Designing a nanobody against an acyl carrier protein

A single tyrosine stands out in the binding site on this acyl carrier protein from Hyphomicrobiales. It is the only aromatic residue on a mostly helical surface that mixes hydrophobic side chains with small polar ones and glutamates.

Target sequence: MTDEDIRRLIAEALRYAAVPHFRDSDVEAAFVAGARDIAVRDLDIDSLASMELCIAIETSTGVSIVPGDLVSIASLGQLVDRVRGG

Starting nanobody (VHH): EVQLQESGGGLVQAGGSLRLSCAASGSISSINAMGWYRQAPGKQREVVAVITRKGTPYYVDSVKGRFTISRDNAKNTVYLQMNSLKPEDTAVYYCNVLWYDGGLAQEWGKGTLVTVSS

All structures and binding effects here are computed predictions, and none comes from a laboratory measurement. Residues are numbered sequentially along each chain, without an antibody numbering scheme.

Initially, the binder's CDR3 loop lies against target L9, E12, Y16, T59 and S60, while CDR2 covers M51, C54, I55, E58, G62 and P67. CDR1 touches target T59, and the framework meets target L48 and M51 and hydrogen-bonds to Y16. Each variant is built from and compared with the parent sequence, meaning the best design so far. Substitutions are always in the binder.

Variant 1. Does combining L98N, Y100T and G103K in CDR3 improve on the parent sequence? Result: No, predicted binding declines sharply. In the parent, L98 rests on target Y16 and T59, Y100 meets target L9 and S60, and G103 grazes target E12. The variant cannot be placed reliably. Losing two large packing side chains is a plausible cause, but the three effects cannot be separated.

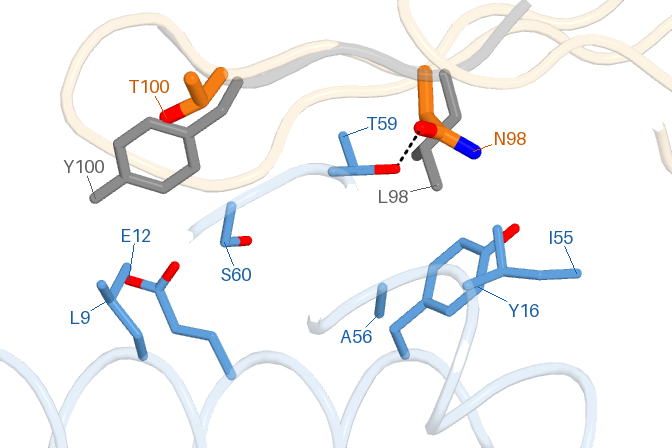
L98N and Y100T near target L9, Y16, T59 and S60, with old side chains in gray, new ones in orange and target residues in blue. Only one of the repeated predictions is pictured each time, with dashes for its possible hydrogen bonds; the description keeps to bonds found in a majority of the models.

Variant 2. What does L98V alone do to complex formation? Result: Complex formation is predicted to be disfavoured. Leucine spans target Y16 and T59, whereas the shorter valine reaches only Y16. New contacts elsewhere with target V66 and A56 apparently do not make up for the lost reach.

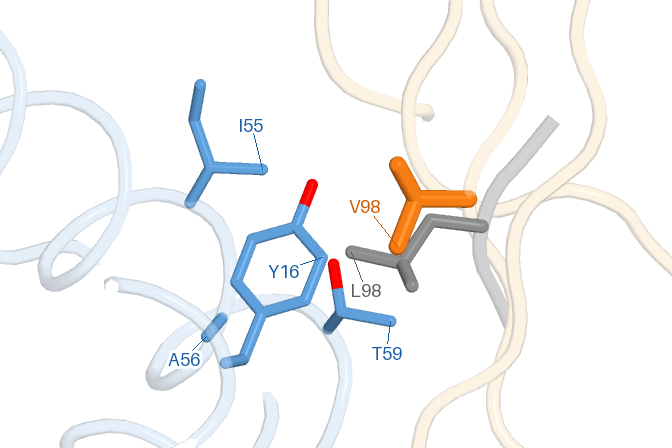
L98V beside target Y16, I55, A56 and T59.

Variant 3. Up, down or flat: where does T52M in CDR2 send binding? Result: Up, in the prediction. Threonine touches and hydrogen-bonds to target E58. Methionine gives up that bond but lies against both E58 and target I55, suggesting that extra hydrophobic contact is worth more here. T52M joins the parent sequence.

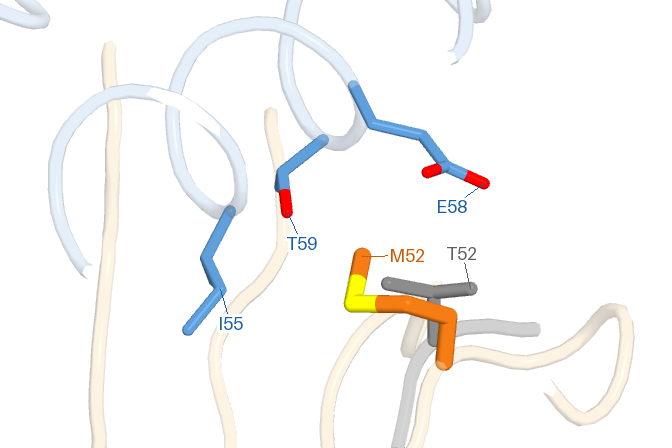
T52M beside target I55, E58 and T59.

Variant 4. Does the M52F variant bind more or less avidly than the parent sequence? Result: Less avidly, as modelled. Phenylalanine keeps the contacts with target I55 and E58 and adds T59. Other contacts reshuffle, with binder Y58 leaving target M51. A flexible chain may fit this spot better than a rigid ring, and methionine stays.

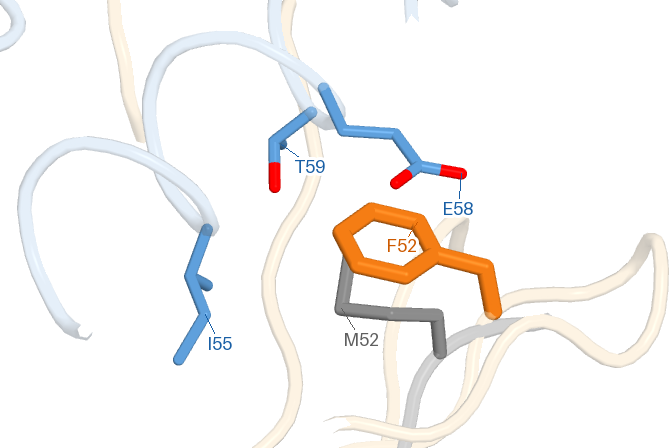
M52F with target I55, E58 and T59.

Variant 5. Does Y58H in CDR2 strengthen binding? Result: Yes, it is predicted to strengthen binding. Tyrosine contacts target M51, I55 and P67, while histidine keeps only M51 and I55. The smaller ring may sit more comfortably, though the contacts alone do not explain the gain. Y58H is carried forward alongside T52M.

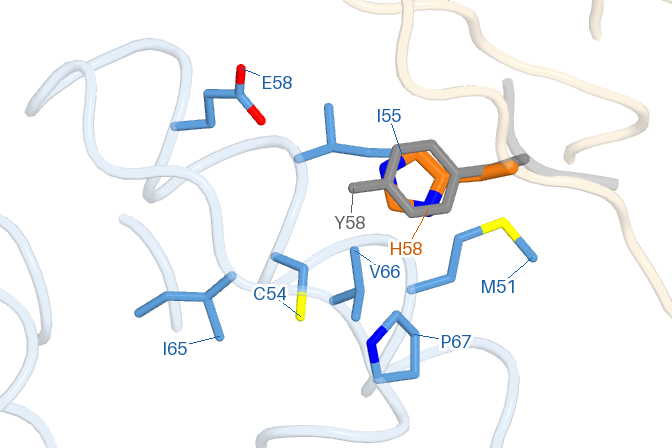
Y58H among target M51, C54, I55 and P67.

Variant 6. Is binding improved by A33Y in CDR1? Result: No, computed binding declines steeply. Alanine only brushes target I55 and T59, and with tyrosine no dependable binding arrangement emerges. There may be too little room for a large ring here.

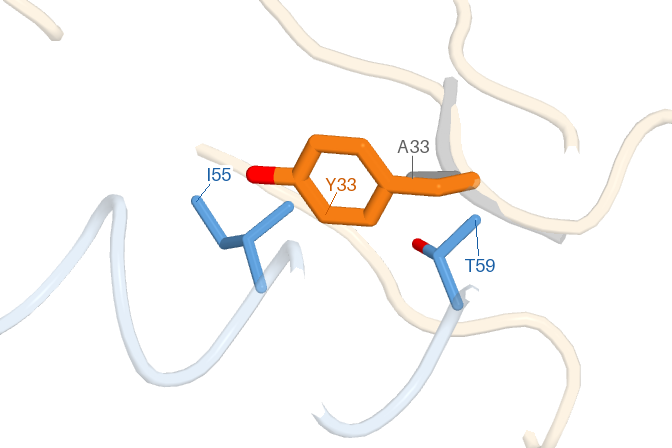
A33Y near target I55 and T59.

Variant 7. How does Y100L in CDR3 affect complex formation? Result: It is predicted to be strongly disfavoured. In the current parent, tyrosine lies across target L9, T59 and S60, but leucine retains only S60. In CDR2, M52 and H58 lose target I55, and K54 loses its hydrogen bond to the target G62 backbone. Despite new framework contacts, hydrophobicity alone seems unable to replace tyrosine's shape.

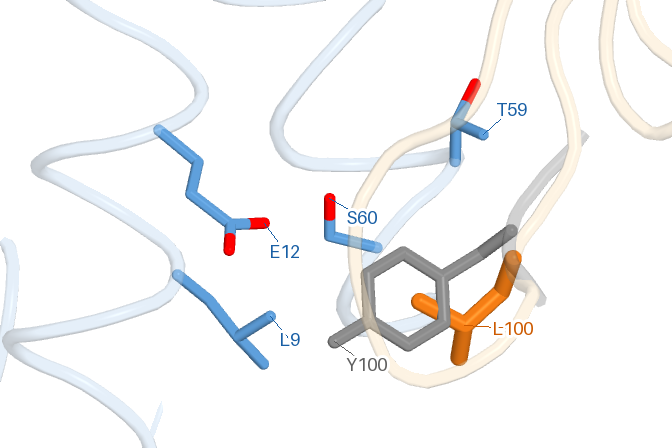
Y100L with target L9, E12, T59 and S60.

Variant 8. Is binding up, down or flat with L104G in CDR3? Result: Far down, by prediction. Leucine nestles against target E12, Y16, A56 and T59, and its backbone hydrogen-bonds to E12. The glycine variant yields no trustworthy pose. Removing the side chain probably costs packing and also loosens the loop.

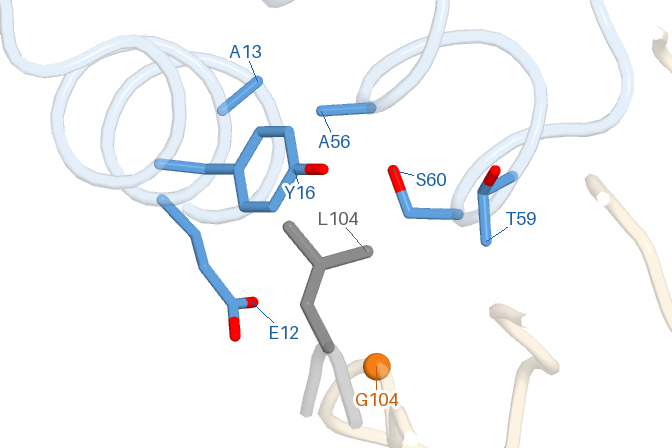
L104G laid onto the earlier design's pose, with target E12, Y16, A56 and T59.

Variant 9. Does Q106W in CDR3 make the nanobody bind more or less avidly? Result: Much less avidly, according to the model. Glutamine skims target Y16, and tryptophan presses against it. However, binder L104 loses that same tyrosine, and binder K54 loses its bond to target G62. The new ring may displace a more useful contact.

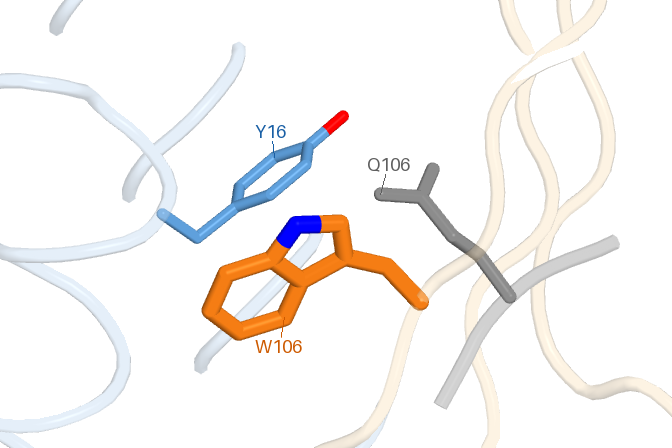
Q106W next to target Y16.

Variant 10. Does N32W in CDR1 strengthen binding? Result: No, predicted binding gets much weaker. Asparagine contacts target T59, and tryptophan contacts both T59 and E58. That does not explain the loss, although crowding an acidic group with a bulky, largely nonpolar ring could be costly.

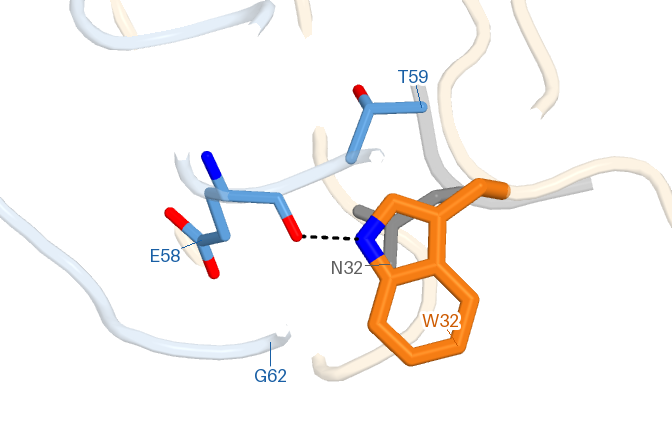
N32W near target E58, T59 and G62.

Variant 11. Do H58Y, N96L and Y100W together improve on the parent sequence? Result: No, modelled binding declines greatly. The pose shifts, and binder residue 58 trades target M51 and I55 for P67 and G68. Binder residue 96, just before CDR3, grazes target L48 instead of Y16, while W100 keeps target T59 but swaps L9 and S60 for Y16 and A56. Binder Y37 and L98 both lose target Y16. No single substitution can be blamed.

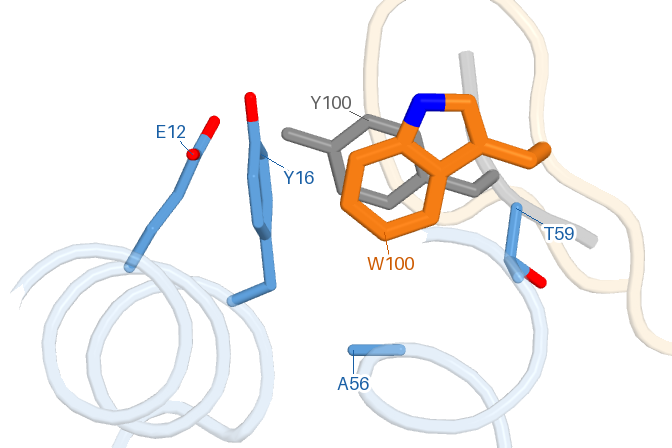
Y100W with target E12, Y16, A56 and T59, the old binder laid onto the new pose.

Variant 12. What happens to complex formation with N32Y in CDR1 plus W99Y and Y100R in CDR3? Result: It is predicted to be heavily disfavoured. Binder residue 32 loses its hold on target T59, which residue 99 still only brushes. R100 forms a salt bridge with target E12 and a hydrogen bond to S60, but lacks tyrosine's packing against L9 and T59. The new polar bonds do not rescue this combination.

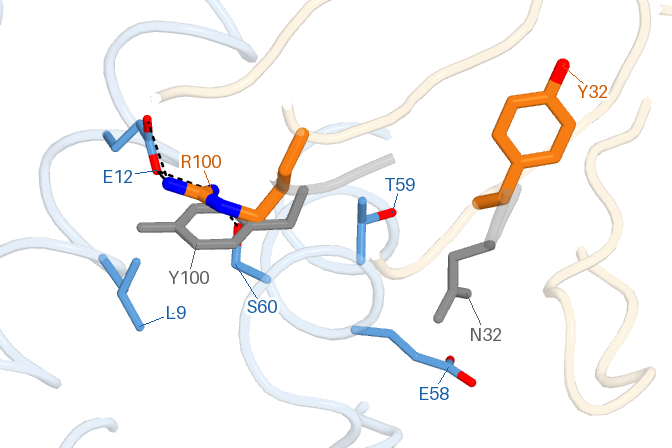
Y100R and N32Y near target L9, E12, E58, T59 and S60.

Variant 13. Up, down or flat for Y100V? Result: Predicted binding goes down a long way. Valine keeps target T59 but loses L9 and S60, and CDR2 sheds contacts with target M51, I55 and G62. As with leucine, a smaller side chain here appears to unsettle another loop as well.

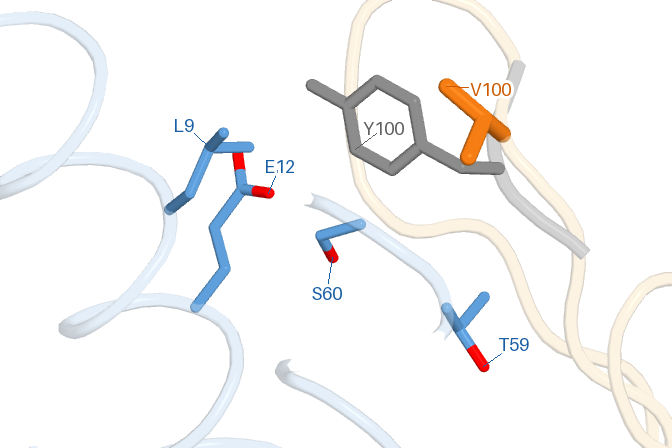
Y100V beside target L9, E12, T59 and S60.

Variant 14. With V50T in CDR2, does the nanobody bind more or less avidly? Result: Far less avidly, as computed. Both residues touch target I55, but threonine replaces a methyl group with a hydroxyl, probably a poor match for that hydrophobic neighbour. Binder H58 also loses target I55, and K54 loses its bond to target G62.

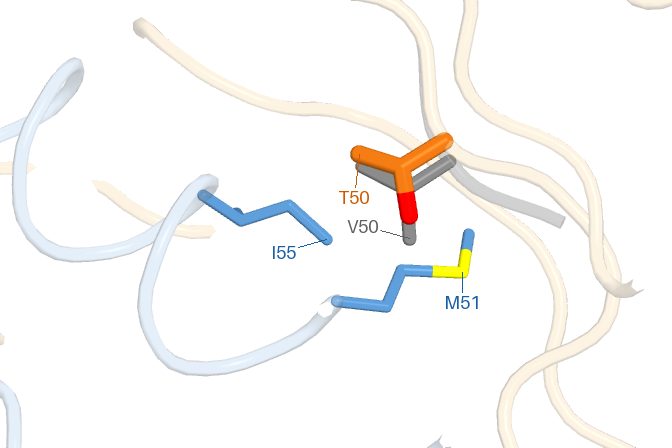
V50T with target M51 and I55.

Variant 15. Do M52R, H58E and Q106F together strengthen binding? Result: No, binding is expected to be much weaker. Binder R52 forms a salt bridge with target E58 but gives up methionine's packing on target I55 and E58. The binder's new glutamate only skims target M51, V66 and P67, whereas histidine rests on M51 and I55. F106 makes fuller contact with target Y16 than glutamine does. Uncovering target I55 may contribute, but no substitution is isolated.

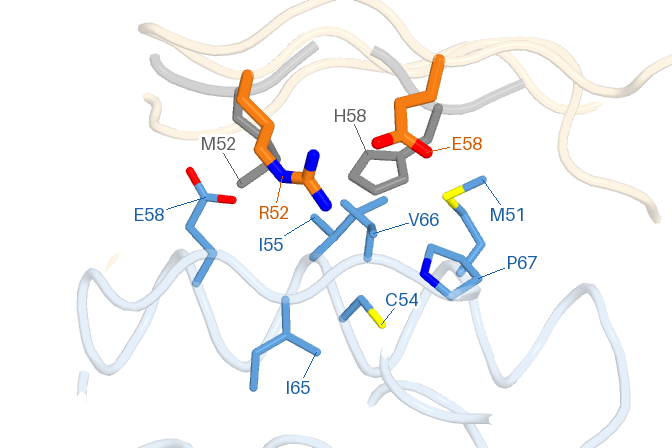
M52R and H58E among target M51, I55, E58, V66 and P67.

Variant 16. Does V50Y improve binding over the parent sequence? Result: No, predicted binding declines substantially. Tyrosine touches target I55 just as valine does, but binder L98 loses target T59, while the framework picks up target E52. The extra bulk may nudge the nanobody out of its preferred fit.

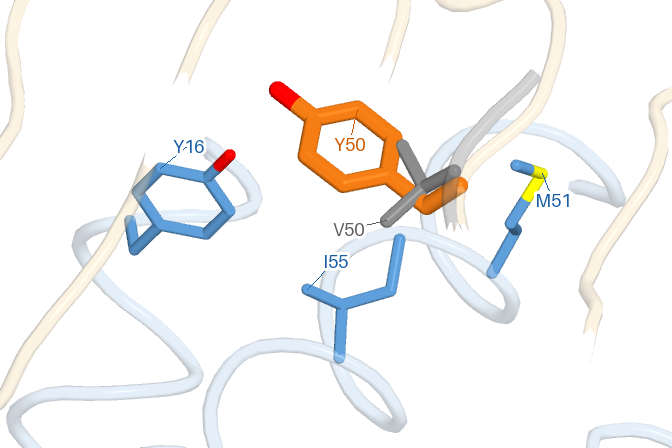
V50Y near target Y16, M51 and I55.

Variant 17. How do R53N and P57T in CDR2, with A105R in CDR3, affect complex formation? Result: Complex formation is predicted to be favoured. None of these positions contacts the target consistently, before or after. Elsewhere, binder I31 gains target T59 and G62, and M52 gains target T59, which binder N32 and Y100 lose. An indirect effect on loop shape is plausible, but credit cannot be divided. All three substitutions are kept.

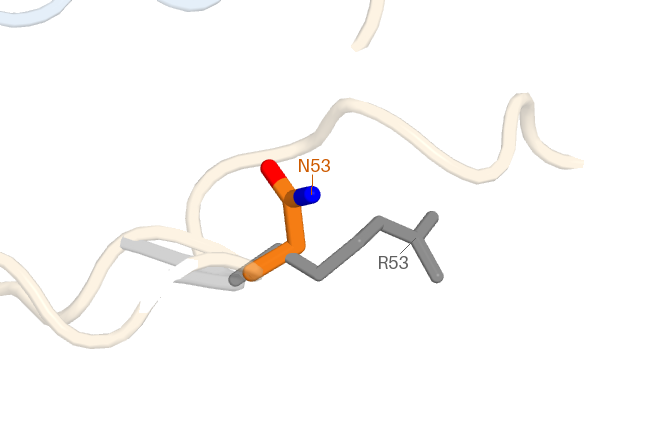
R53N, with no target residue close enough to be drawn.

The best design overall carries T52M, R53N, P57T, Y58H and A105R. It is predicted to bind far better than the starting nanobody, and its interface is modelled with confidence.

Final sequence: EVQLQESGGGLVQAGGSLRLSCAASGSISSINAMGWYRQAPGKQREVVAVIMNKGTTHYVDSVKGRFTISRDNAKNTVYLQMNSLKPEDTAVYYCNVLWYDGGLRQEWGKGTLVTVSS

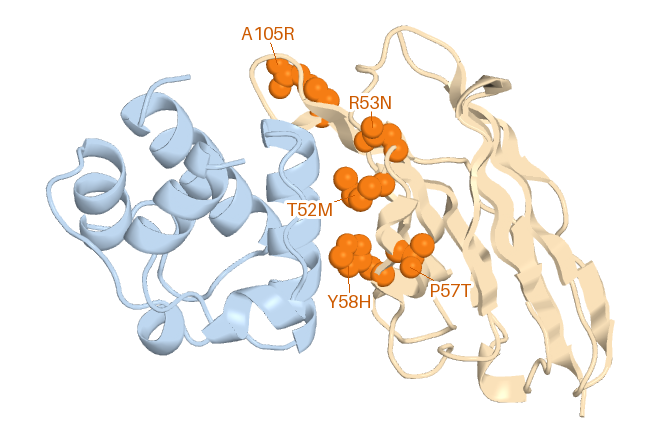
The whole final complex, with the target in pale blue, the binder in pale orange and side chains that differ from the start as orange spheres.

What does this target want from a binder? The predictions favour well-fitted hydrophobic packing around target Y16, I55 and T59. In CDR3, that means leucines at 98 and 104 to span target Y16 and T59, and tyrosine at 100 to reach target L9 and S60. In CDR2, it means a small nonpolar valine at 50, a flexible methionine at 52 and a compact histidine at 58, all against target I55.

Around this core, binder I31 meets target T59 and G62, and binder V47 meets target M51. Hydrogen bonds link binder Y37 to target Y16, K54 to the target G62 backbone, T56 to target S64, and the L104 backbone to target E12, though their individual value is untested.

The predictions disfavour shrinking binder residues 98, 100 or 104, adding a hydroxyl at 50, and placing large aromatic rings at 32, 33, 50, 52 or 106. Combinations that trade packing for salt bridges with the target's glutamates also fare poorly. On this surface, the predictions favour preserving the fit of the core over simply adding contacts.